# A nanobody against a DUF5615 protein

A valine on one of the target's helices lies between two loops of the starting nanobody, close to a target strand that pairs with the binder's CDR3 loop. The target is a DUF5615 domain-containing protein from Actinomycetota.

Target sequence: MKLLLDENLSPTLSRFLIEDGHDVVHVRDRGLASATDDVVLALAAAEGRVLISADTDFGTLLARSGASEPSVVLIRRAGGRRASLQARLLIANLPVVQDELAEGAVVVLGEKTIRIRQLPI

Starting nanobody: EVQLLESGGGEVQPGGSLRLSCAASGFIISDDTMSWYRQAPGKQREWVSHINRKGETGYAESVKGRFTISRDNAKNTLYLQMSSLRAEDTAVYYCARLNMTTREGEMVWGQGTLVTVKP

This is the structural model for those sequences.
Amino acid sequence: MKLLLDENLSPTLSRFLIEDGHDVVHVRDRGLASATDDVVLALAAAEGRVLISADTDFGTLLARSGASEPSVVLIRRAGGRRASLQARLLIANLPVVQDELAEGAVVVLGEKTIRIRQLPI
Amino acid sequence: EVQLLESGGGEVQPGGSLRLSCAASGFIISDDTMSWYRQAPGKQREWVSHINRKGETGYAESVKGRFTISRDNAKNTLYLQMSSLRAEDTAVYYCARLNMTTREGEMVWGQGTLVTVKP
């Protein structure tokens, strides 16, 4: 899966996801570590990537714009801040929602919860 | 009312086999992505396998070649055939439904069935 990791996620998470077979870019890889959320969303859409973030503001931006892309995965507090635990959460749940993410969705992942809203929201 | 009722767990020796069942009610299992997860004591719940609406399957690397997910639409029942079981497969196994009834969805869980692999 083609992924873009927001700056609030460790580059170490990128390595775990690459090892699981994903095409992963971190915003630092594009020189955008300090970019606004609008710029990060635009990058994800332009490159056909699913945006991974711990920041809930992306859902608000997508709702305001009415956009059908990019898809976003929001990680809530599950597994804490540790990249290995975040990787396990993503590896465990991305396969189950891959069709929805391909069609345009916001997916919220918690430790024992998955919630999906189809775009536009 | 939607219910997921797992059964078939138990104690088994290493190298043994079990078939887990998940009887579903309140929905048609072929309309949704269905999955198996597991949780060992003190660990995070982890994905094991899924089957989507088109019948396409996926497996965690740790179980590939040993576990097979399937469904029987006439019985509205999801299965996990487990073989070549190992001590690390010891866990509570959960049936799960990705419930997509509108433009929104959520994962719905069964109560779980315990699998114990002991020498």

All structures and binding outcomes here are computational estimates, and none has been measured. Numbering is sequential along each chain and follows no antibody scheme. Each trial makes one substitution in the parent, meaning the best binder design so far.

## CDR3 and CDR2 along the strand and helix

Binder Met107, in CDR3, rests against target Val96 and Ile114 and shares a backbone hydrogen bond with Ile114. Which better describes the Met107 to Trp variant: a stronger predicted binder than the parent, or a weaker one?

Prediction: A far weaker one, with no reliable placement on the target. A rigid indole is probably too bulky for the space that flexible methionine fills.

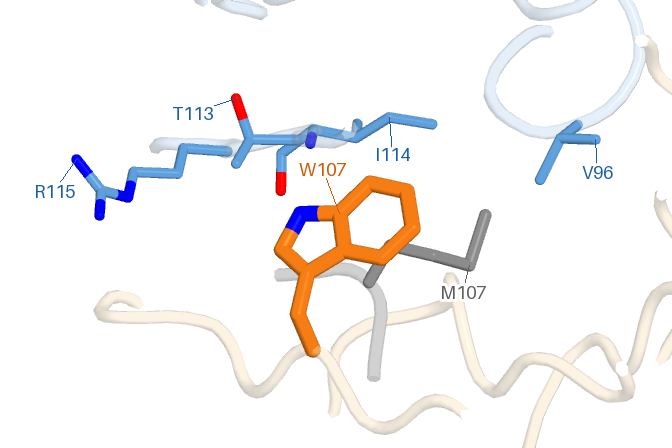
Met107 to Trp, overlaid on the parent's pose, with the old side chain gray, the new one orange, and target Val96, Ile114 and their neighbours blue. Here and below, any dashes link polar atoms that lie close in one sampled model; the description keeps to bonds found in a majority of the models.

Binder Arg103, also in CDR3, pairs its backbone with target Gln118, while its side chain hydrogen-bonds to the backbone of Gln118 and Pro120. If we change Arg103 to Gln, do we lose predicted affinity?

Prediction: Yes, it falls steeply, and the binding mode becomes uncertain. Glutamine can donate hydrogen bonds but may be too short to reach those backbone atoms.

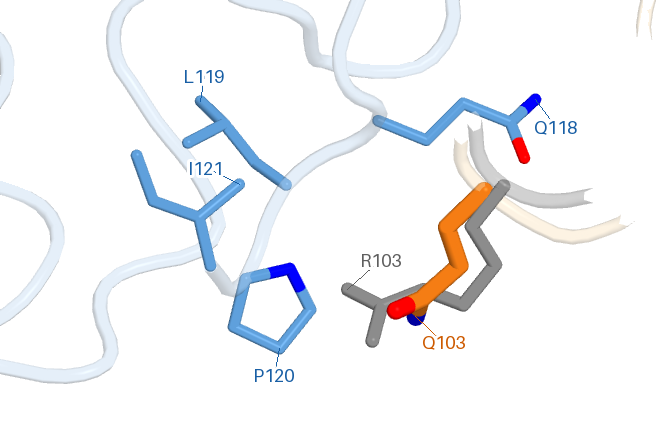
Arg103 to Gln, beside target Gln118 through Ile121.

Binder His50, in CDR2, lies against the target's helical Pro95 and Val96. Could you check whether His50 to Phe is expected to give the target a stronger partner?

Prediction: No, a roughly equivalent one, so the parent stays. The binder docks differently, with Phe50 against target Asp29, Arg30 and Gly31, so the tie does not show that phenylalanine suits the original site.

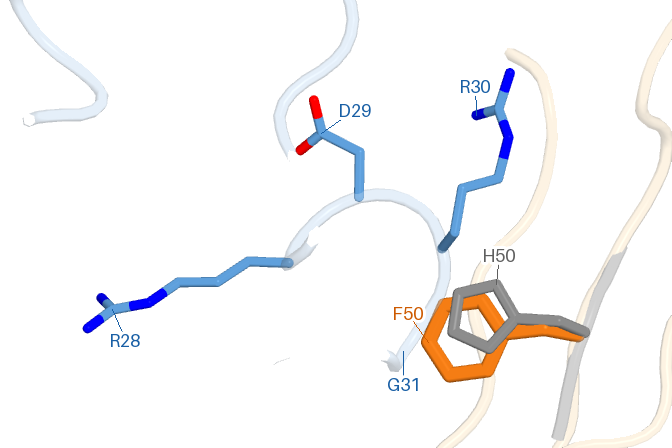
His50 to Phe, with the parent overlaid on the new pose near target Arg28 through Gly31.

After Arg103 to Tyr, which replaces the side chain bonded to target Gln118 and Pro120, how well is the binder expected to bind?

Prediction: Probably far less well than before. No dependable pose emerges, and a single hydroxyl seems a poor substitute for arginine's several hydrogen-bond donors.

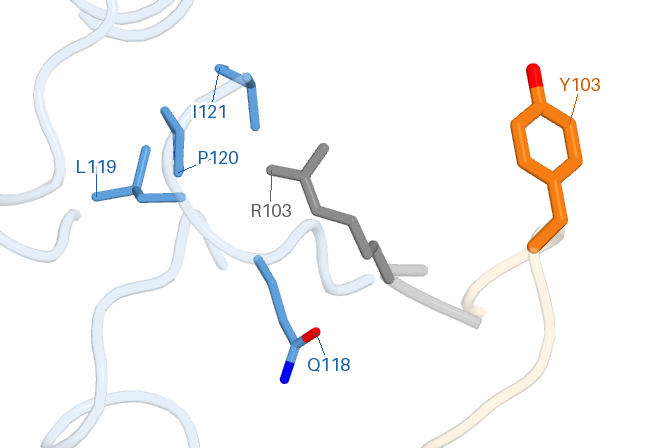
Arg103 to Tyr, overlaid on the parent's pose beside target Gln118 through Ile121.

Should I expect Arg103 to Phe, at that same contact with the target's backbone, to leave binding intact or change it?

Prediction: Change it, much for the worse, leaving the complex poorly defined. The likely reason is that a phenyl ring has no donors for the target's carbonyls.

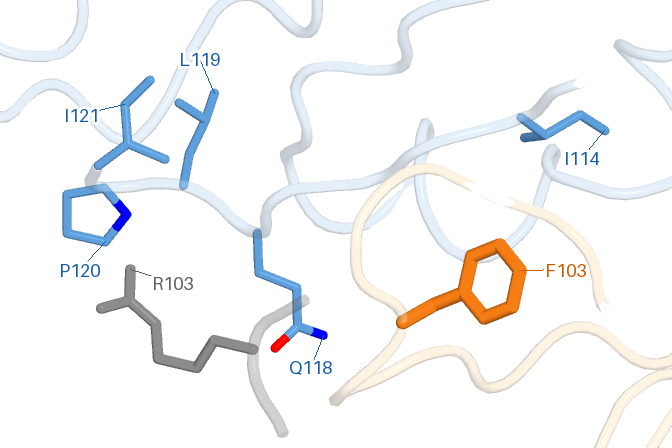
Arg103 to Phe, overlaid on the parent's pose near target Ile114 and Gln118 through Ile121.

Binder Met100, in CDR3, leans on target Glu100 and Ile116. Might Met100 to Asn make this a weaker binder in the model?

Prediction: Yes, far weaker, with no settled pose. Short, polar asparagine probably cannot cover the hydrophobic isoleucine as methionine does.

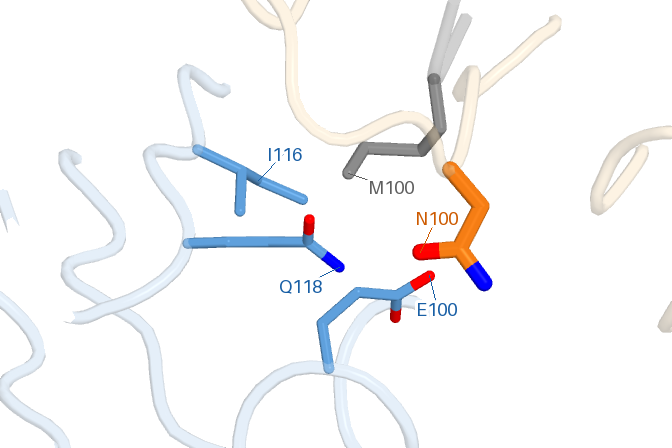
Met100 to Asn, overlaid on the parent's pose by target Glu100, Ile116 and Gln118.

Met100 to Gly removes the side chain touching target Glu100 and Ile116 altogether. Is this variant a stronger predicted binder than the parent, or a weaker one?

Prediction: A much weaker one, whose position on the target is unclear. Lost packing and a looser loop could both contribute.

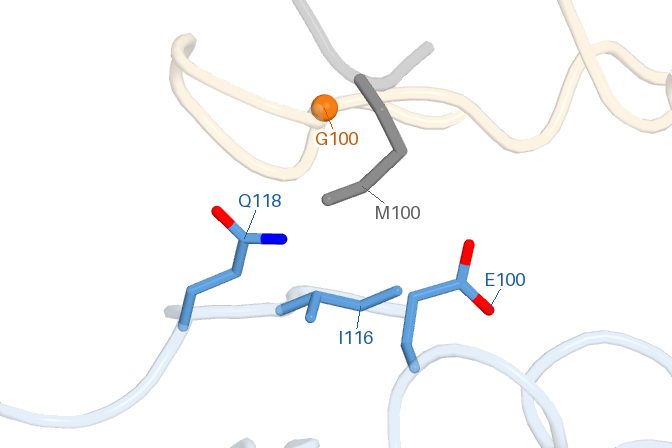
Met100 to Gly, overlaid on the parent's pose by target Glu100, Ile116 and Gln118.

If we change Arg103 to Ser, shortening the side chain that reaches target Gln118 and Pro120, do we lose predicted affinity?

Prediction: Yes, it drops sharply, and no trustworthy pose remains. Serine is polar, like glutamine, but polarity without arginine's reach and charge appears insufficient.

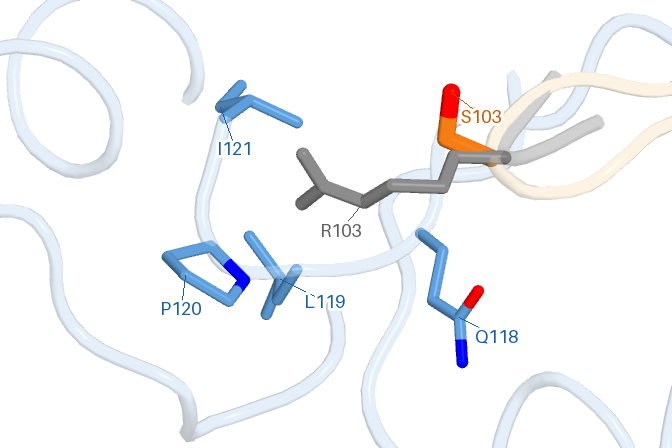
Arg103 to Ser, beside target Gln118 through Ile121.

Binder Glu106, in CDR3, only grazes target Ile114 and Arg115. Could you check whether Glu106 to Val gives the target a stronger predicted partner?

Prediction: Yes, a stronger partner, and it becomes the parent. Val106 touches the same residues just as lightly, so contacts do not explain the gain. Valine favors an extended backbone and may steady this stretch for pairing with the target's strand.

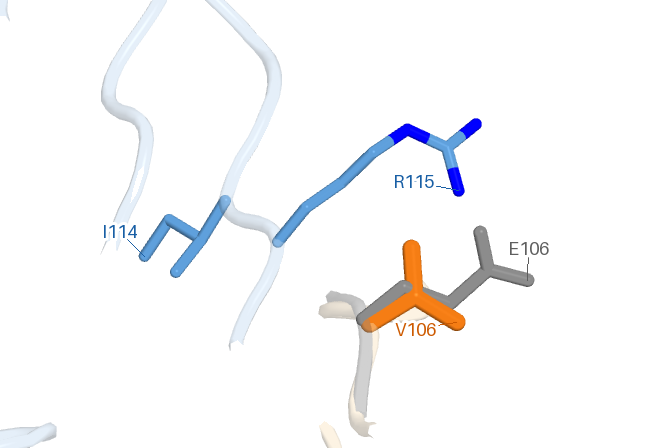
Glu106 to Val, near target Ile114 and Arg115.

## Around target Val96, Asp99 and the strand

Binder Ser35, in CDR1, brushes target Val96. After Ser35 to Glu, how well is the binder expected to bind?

Prediction: Probably much less well, and it finds no convincing pose. Glutamate would likely push both bulk and charge against a hydrophobic residue.

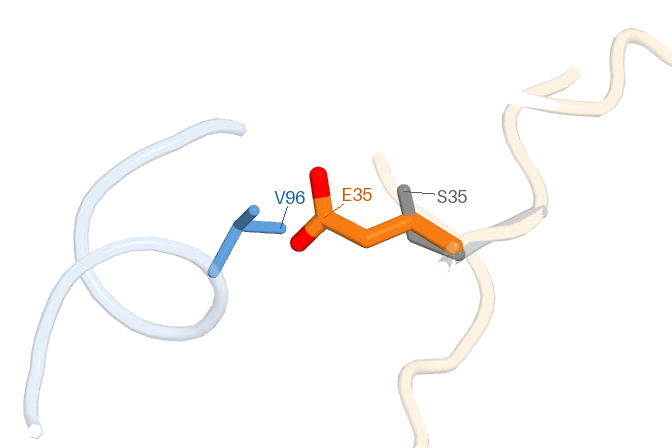
Ser35 to Glu, overlaid on the parent's pose next to target Val96.

Binder Glu104, in CDR3, lies along target Arg117 and forms a salt bridge with it. Should I expect Glu104 to Phe to leave binding intact or change it?

Prediction: Change it, greatly for the worse, with no clear docking position. Phenylalanine cannot keep the salt bridge, and its ring may also disturb the loop.

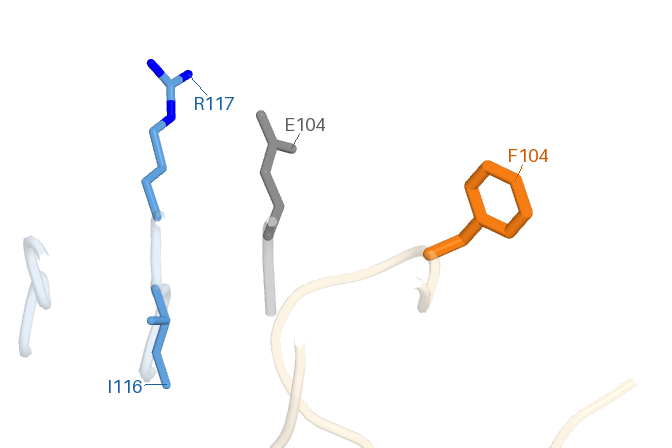
Glu104 to Phe, overlaid on the parent's pose by target Ile116 and Arg117.

Could you tell me whether Met100 to Phe, at the contact with target Glu100 and Ile116, makes a weaker predicted binder?

Prediction: Yes, a far weaker one that cannot be placed reliably. Since asparagine and glycine also fare badly, the position seems to need methionine's slim, flexible shape as well as its hydrophobicity.

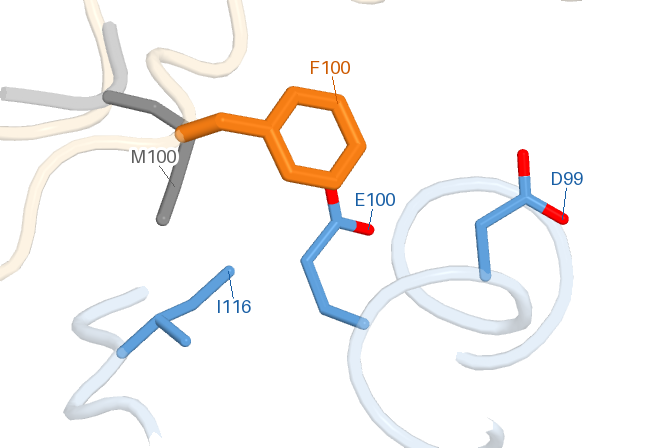
Met100 to Phe, overlaid on the parent's pose by target Asp99, Glu100 and Ile116.

Binder Asn52, in CDR2, hydrogen-bonds to target Asp99. Which better describes the Asn52 to Leu variant: stronger or weaker in predicted binding?

Prediction: Far weaker, with the pose left in doubt. Leucine is similar in size but cannot donate a hydrogen bond, probably leaving the target's carboxylate against a nonpolar surface.

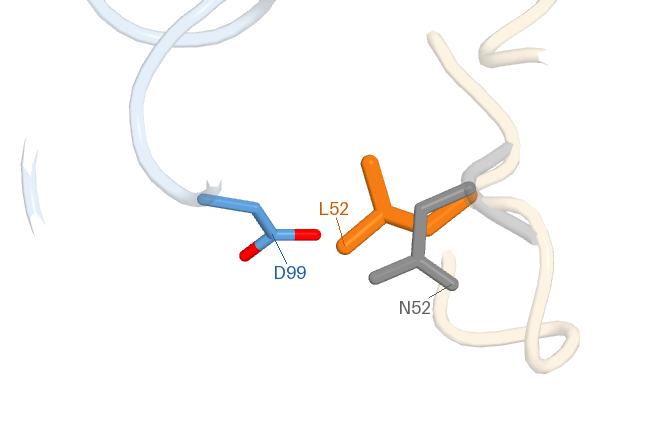
Asn52 to Leu, overlaid on the parent's pose beside target Asp99.

## The CDR3 tip and CDR1

Binder Thr102 makes only glancing contact with target Gln118. If we change Thr102 to Gly, do we lose predicted affinity?

Prediction: No, we gain it, and Gly102 joins Val106 in the parent. Its own contact stays faint, but binder Met100 now also rests against target Gln118. Glycine may let the loop turn more easily and settle closer.

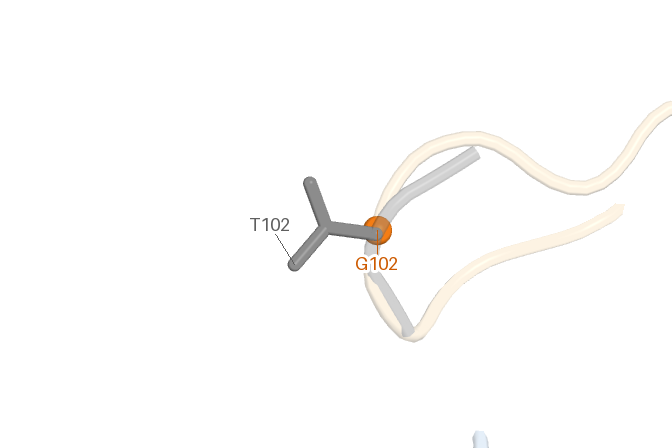
Thr102 to Gly, with no target residue near enough to be drawn.

Would you check whether Ser35 to Leu, at the light contact with target Val96, gives the target a stronger predicted partner?

Prediction: No, a far weaker one, lacking a credible pose. Hydrophobic leucine fares badly just as charged glutamate does, which suggests there is little room here.

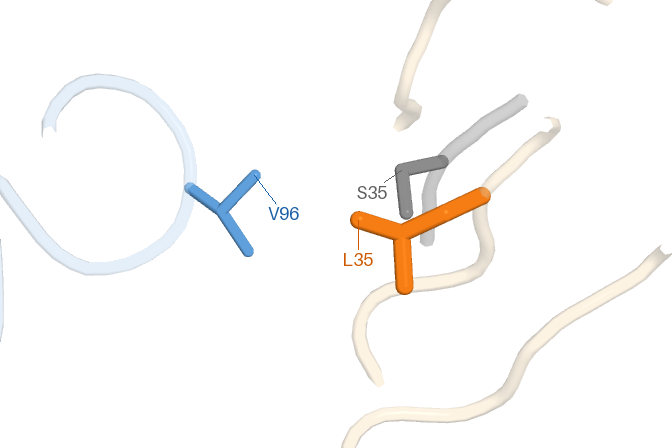
Ser35 to Leu, next to target Val96.

In the current parent, Arg103 keeps its hydrogen bonds to target Gln118 and Pro120 and also presses against both. After Arg103 to Tyr in this background, how well is the binder expected to bind?

Prediction: Probably far less well. Tyr103 retains backbone pairing and packing with target Gln118, and binder Glu104 gains packing against target Arg117. However, the side-chain hydrogen bonds and the contact with target Pro120 disappear, supporting the idea that arginine's reach to that backbone matters.

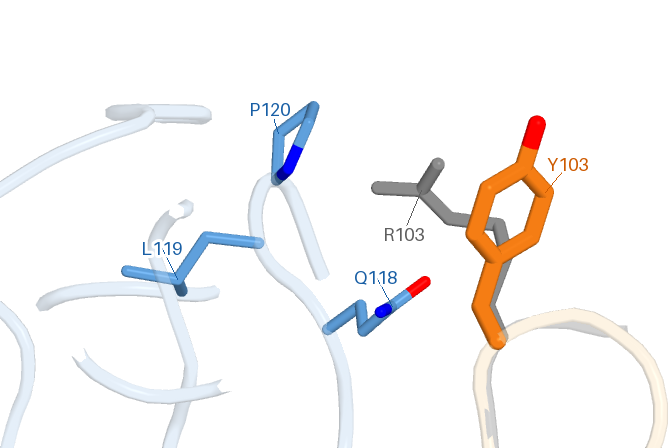
Arg103 to Tyr, beside target Gln118, Leu119 and Pro120.

Ser35 to Thr adds one methyl group where the binder skims target Val96. Should I expect it to leave binding intact or change it?

Prediction: Change it for the worse, though less severely than glutamate or leucine. Thr35 still hardly meets Val96, and binder Leu98 gains contact with target Glu100. Binder Tyr37 and Trp109 lose their hydrogen bonds to the backbone of target Ala92 and Lys112, respectively, and binder Met100 leaves target Ile116. Even a little extra bulk may shift the whole interface.

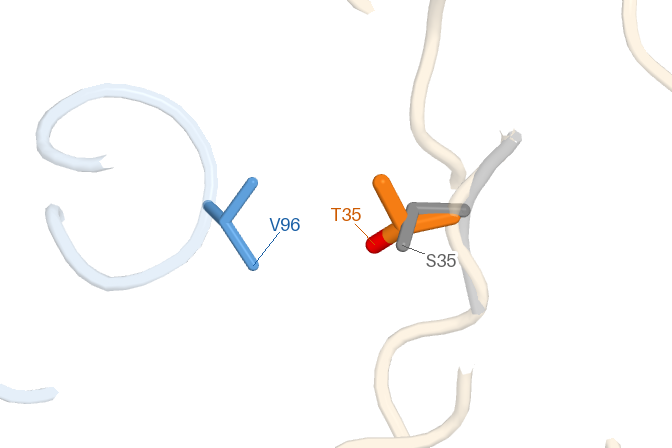
Ser35 to Thr, next to target Val96.

## The flanks of CDR3

Binder Asn99 has no lasting contact with the target. I wonder whether Asn99 to Glu makes this a weaker predicted binder?

Prediction: Not weaker but stronger, and Glu99 is carried into the parent. It makes no consistent contact either, so the interface offers no direct explanation. An effect on loop shape or overall charge is possible.

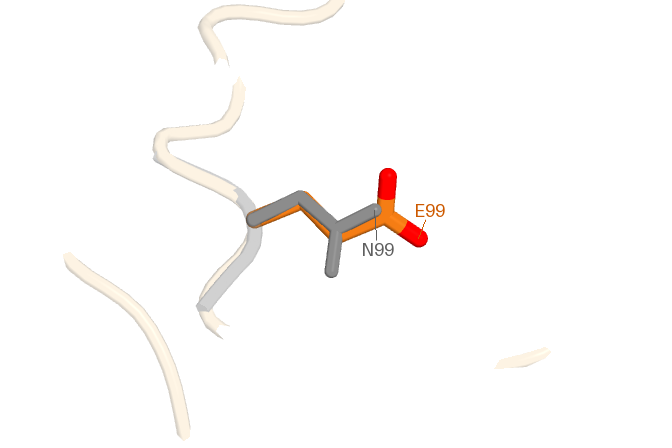
Asn99 to Glu, with no target residue close enough to be shown.

Binder Gly105 shares a backbone hydrogen bond with target Ile116. Is the Gly105 to Lys variant a stronger predicted binder than the parent, or a weaker one?

Prediction: A far weaker one. Lys105 keeps that bond, touches target Ile116 and Glu100, and forms a salt bridge with the latter, while binder Leu98 gains contact with target Val96. But binder Met100 loses target Ile116 and Gln118, and binder Arg103 loses its backbone pairing with Gln118 and sits near the like-charged target Arg117. Lysine probably displaces its neighbours, costing more than its salt bridge returns.

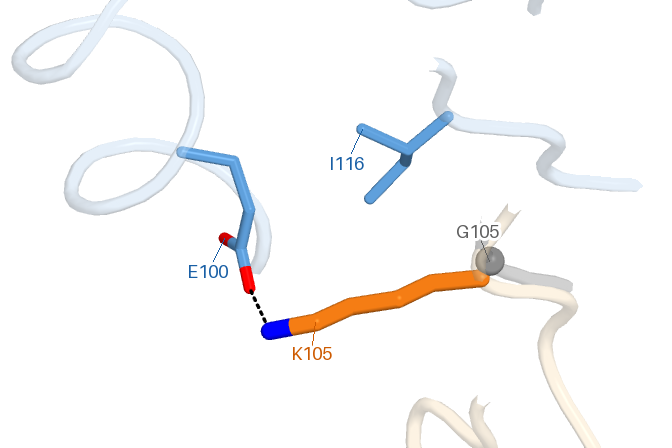
Gly105 to Lys, by target Glu100 and Ile116.

## The whole interface

The best design combines Asn99 to Glu, Thr102 to Gly and Glu106 to Val. It is predicted to bind far better than the starting nanobody, with moderate confidence in the modelled interface.

Final sequence: EVQLLESGGGEVQPGGSLRLSCAASGFIISDDTMSWYRQAPGKQREWVSHINRKGETGYAESVKGRFTISRDNAKNTLYLQMSSLRAEDTAVYYCARLEMTGREGVMVWGQGTLVTVKP

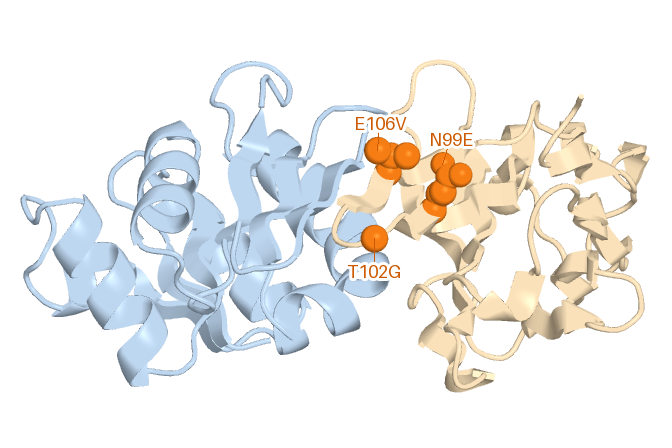
The final complex, with the target pale blue, the binder pale orange and the substituted residues as orange spheres.

The predictions favor a CDR3 that runs along the target's strand, with binder Arg103, Gly105 and Met107 pairing backbone to backbone with target Gln118, Ile116 and Ile114. On the helix, binder Tyr37, Trp47 and His50 cover the patch around target Ala92, Pro95 and Val96, although Tyr37 and Trp47 are never varied.

Among the binder side chains tried, the predictions prefer arginine's long hydrogen-bonding reach at 103, flexible methionines at 100 and 107, and the donor Asn52 facing target Asp99. They also prefer glutamate to phenylalanine at 104, though its salt bridge is absent from the final model. The gains come at positions 99, 102 and 106, which touch the target little or not at all and may act through loop shape.

The predictions argue against enlarging binder Ser35 or Gly105, putting aromatic rings at the CDR3 contacts tested, or adding a salt bridge at the expense of existing packing and backbone pairing.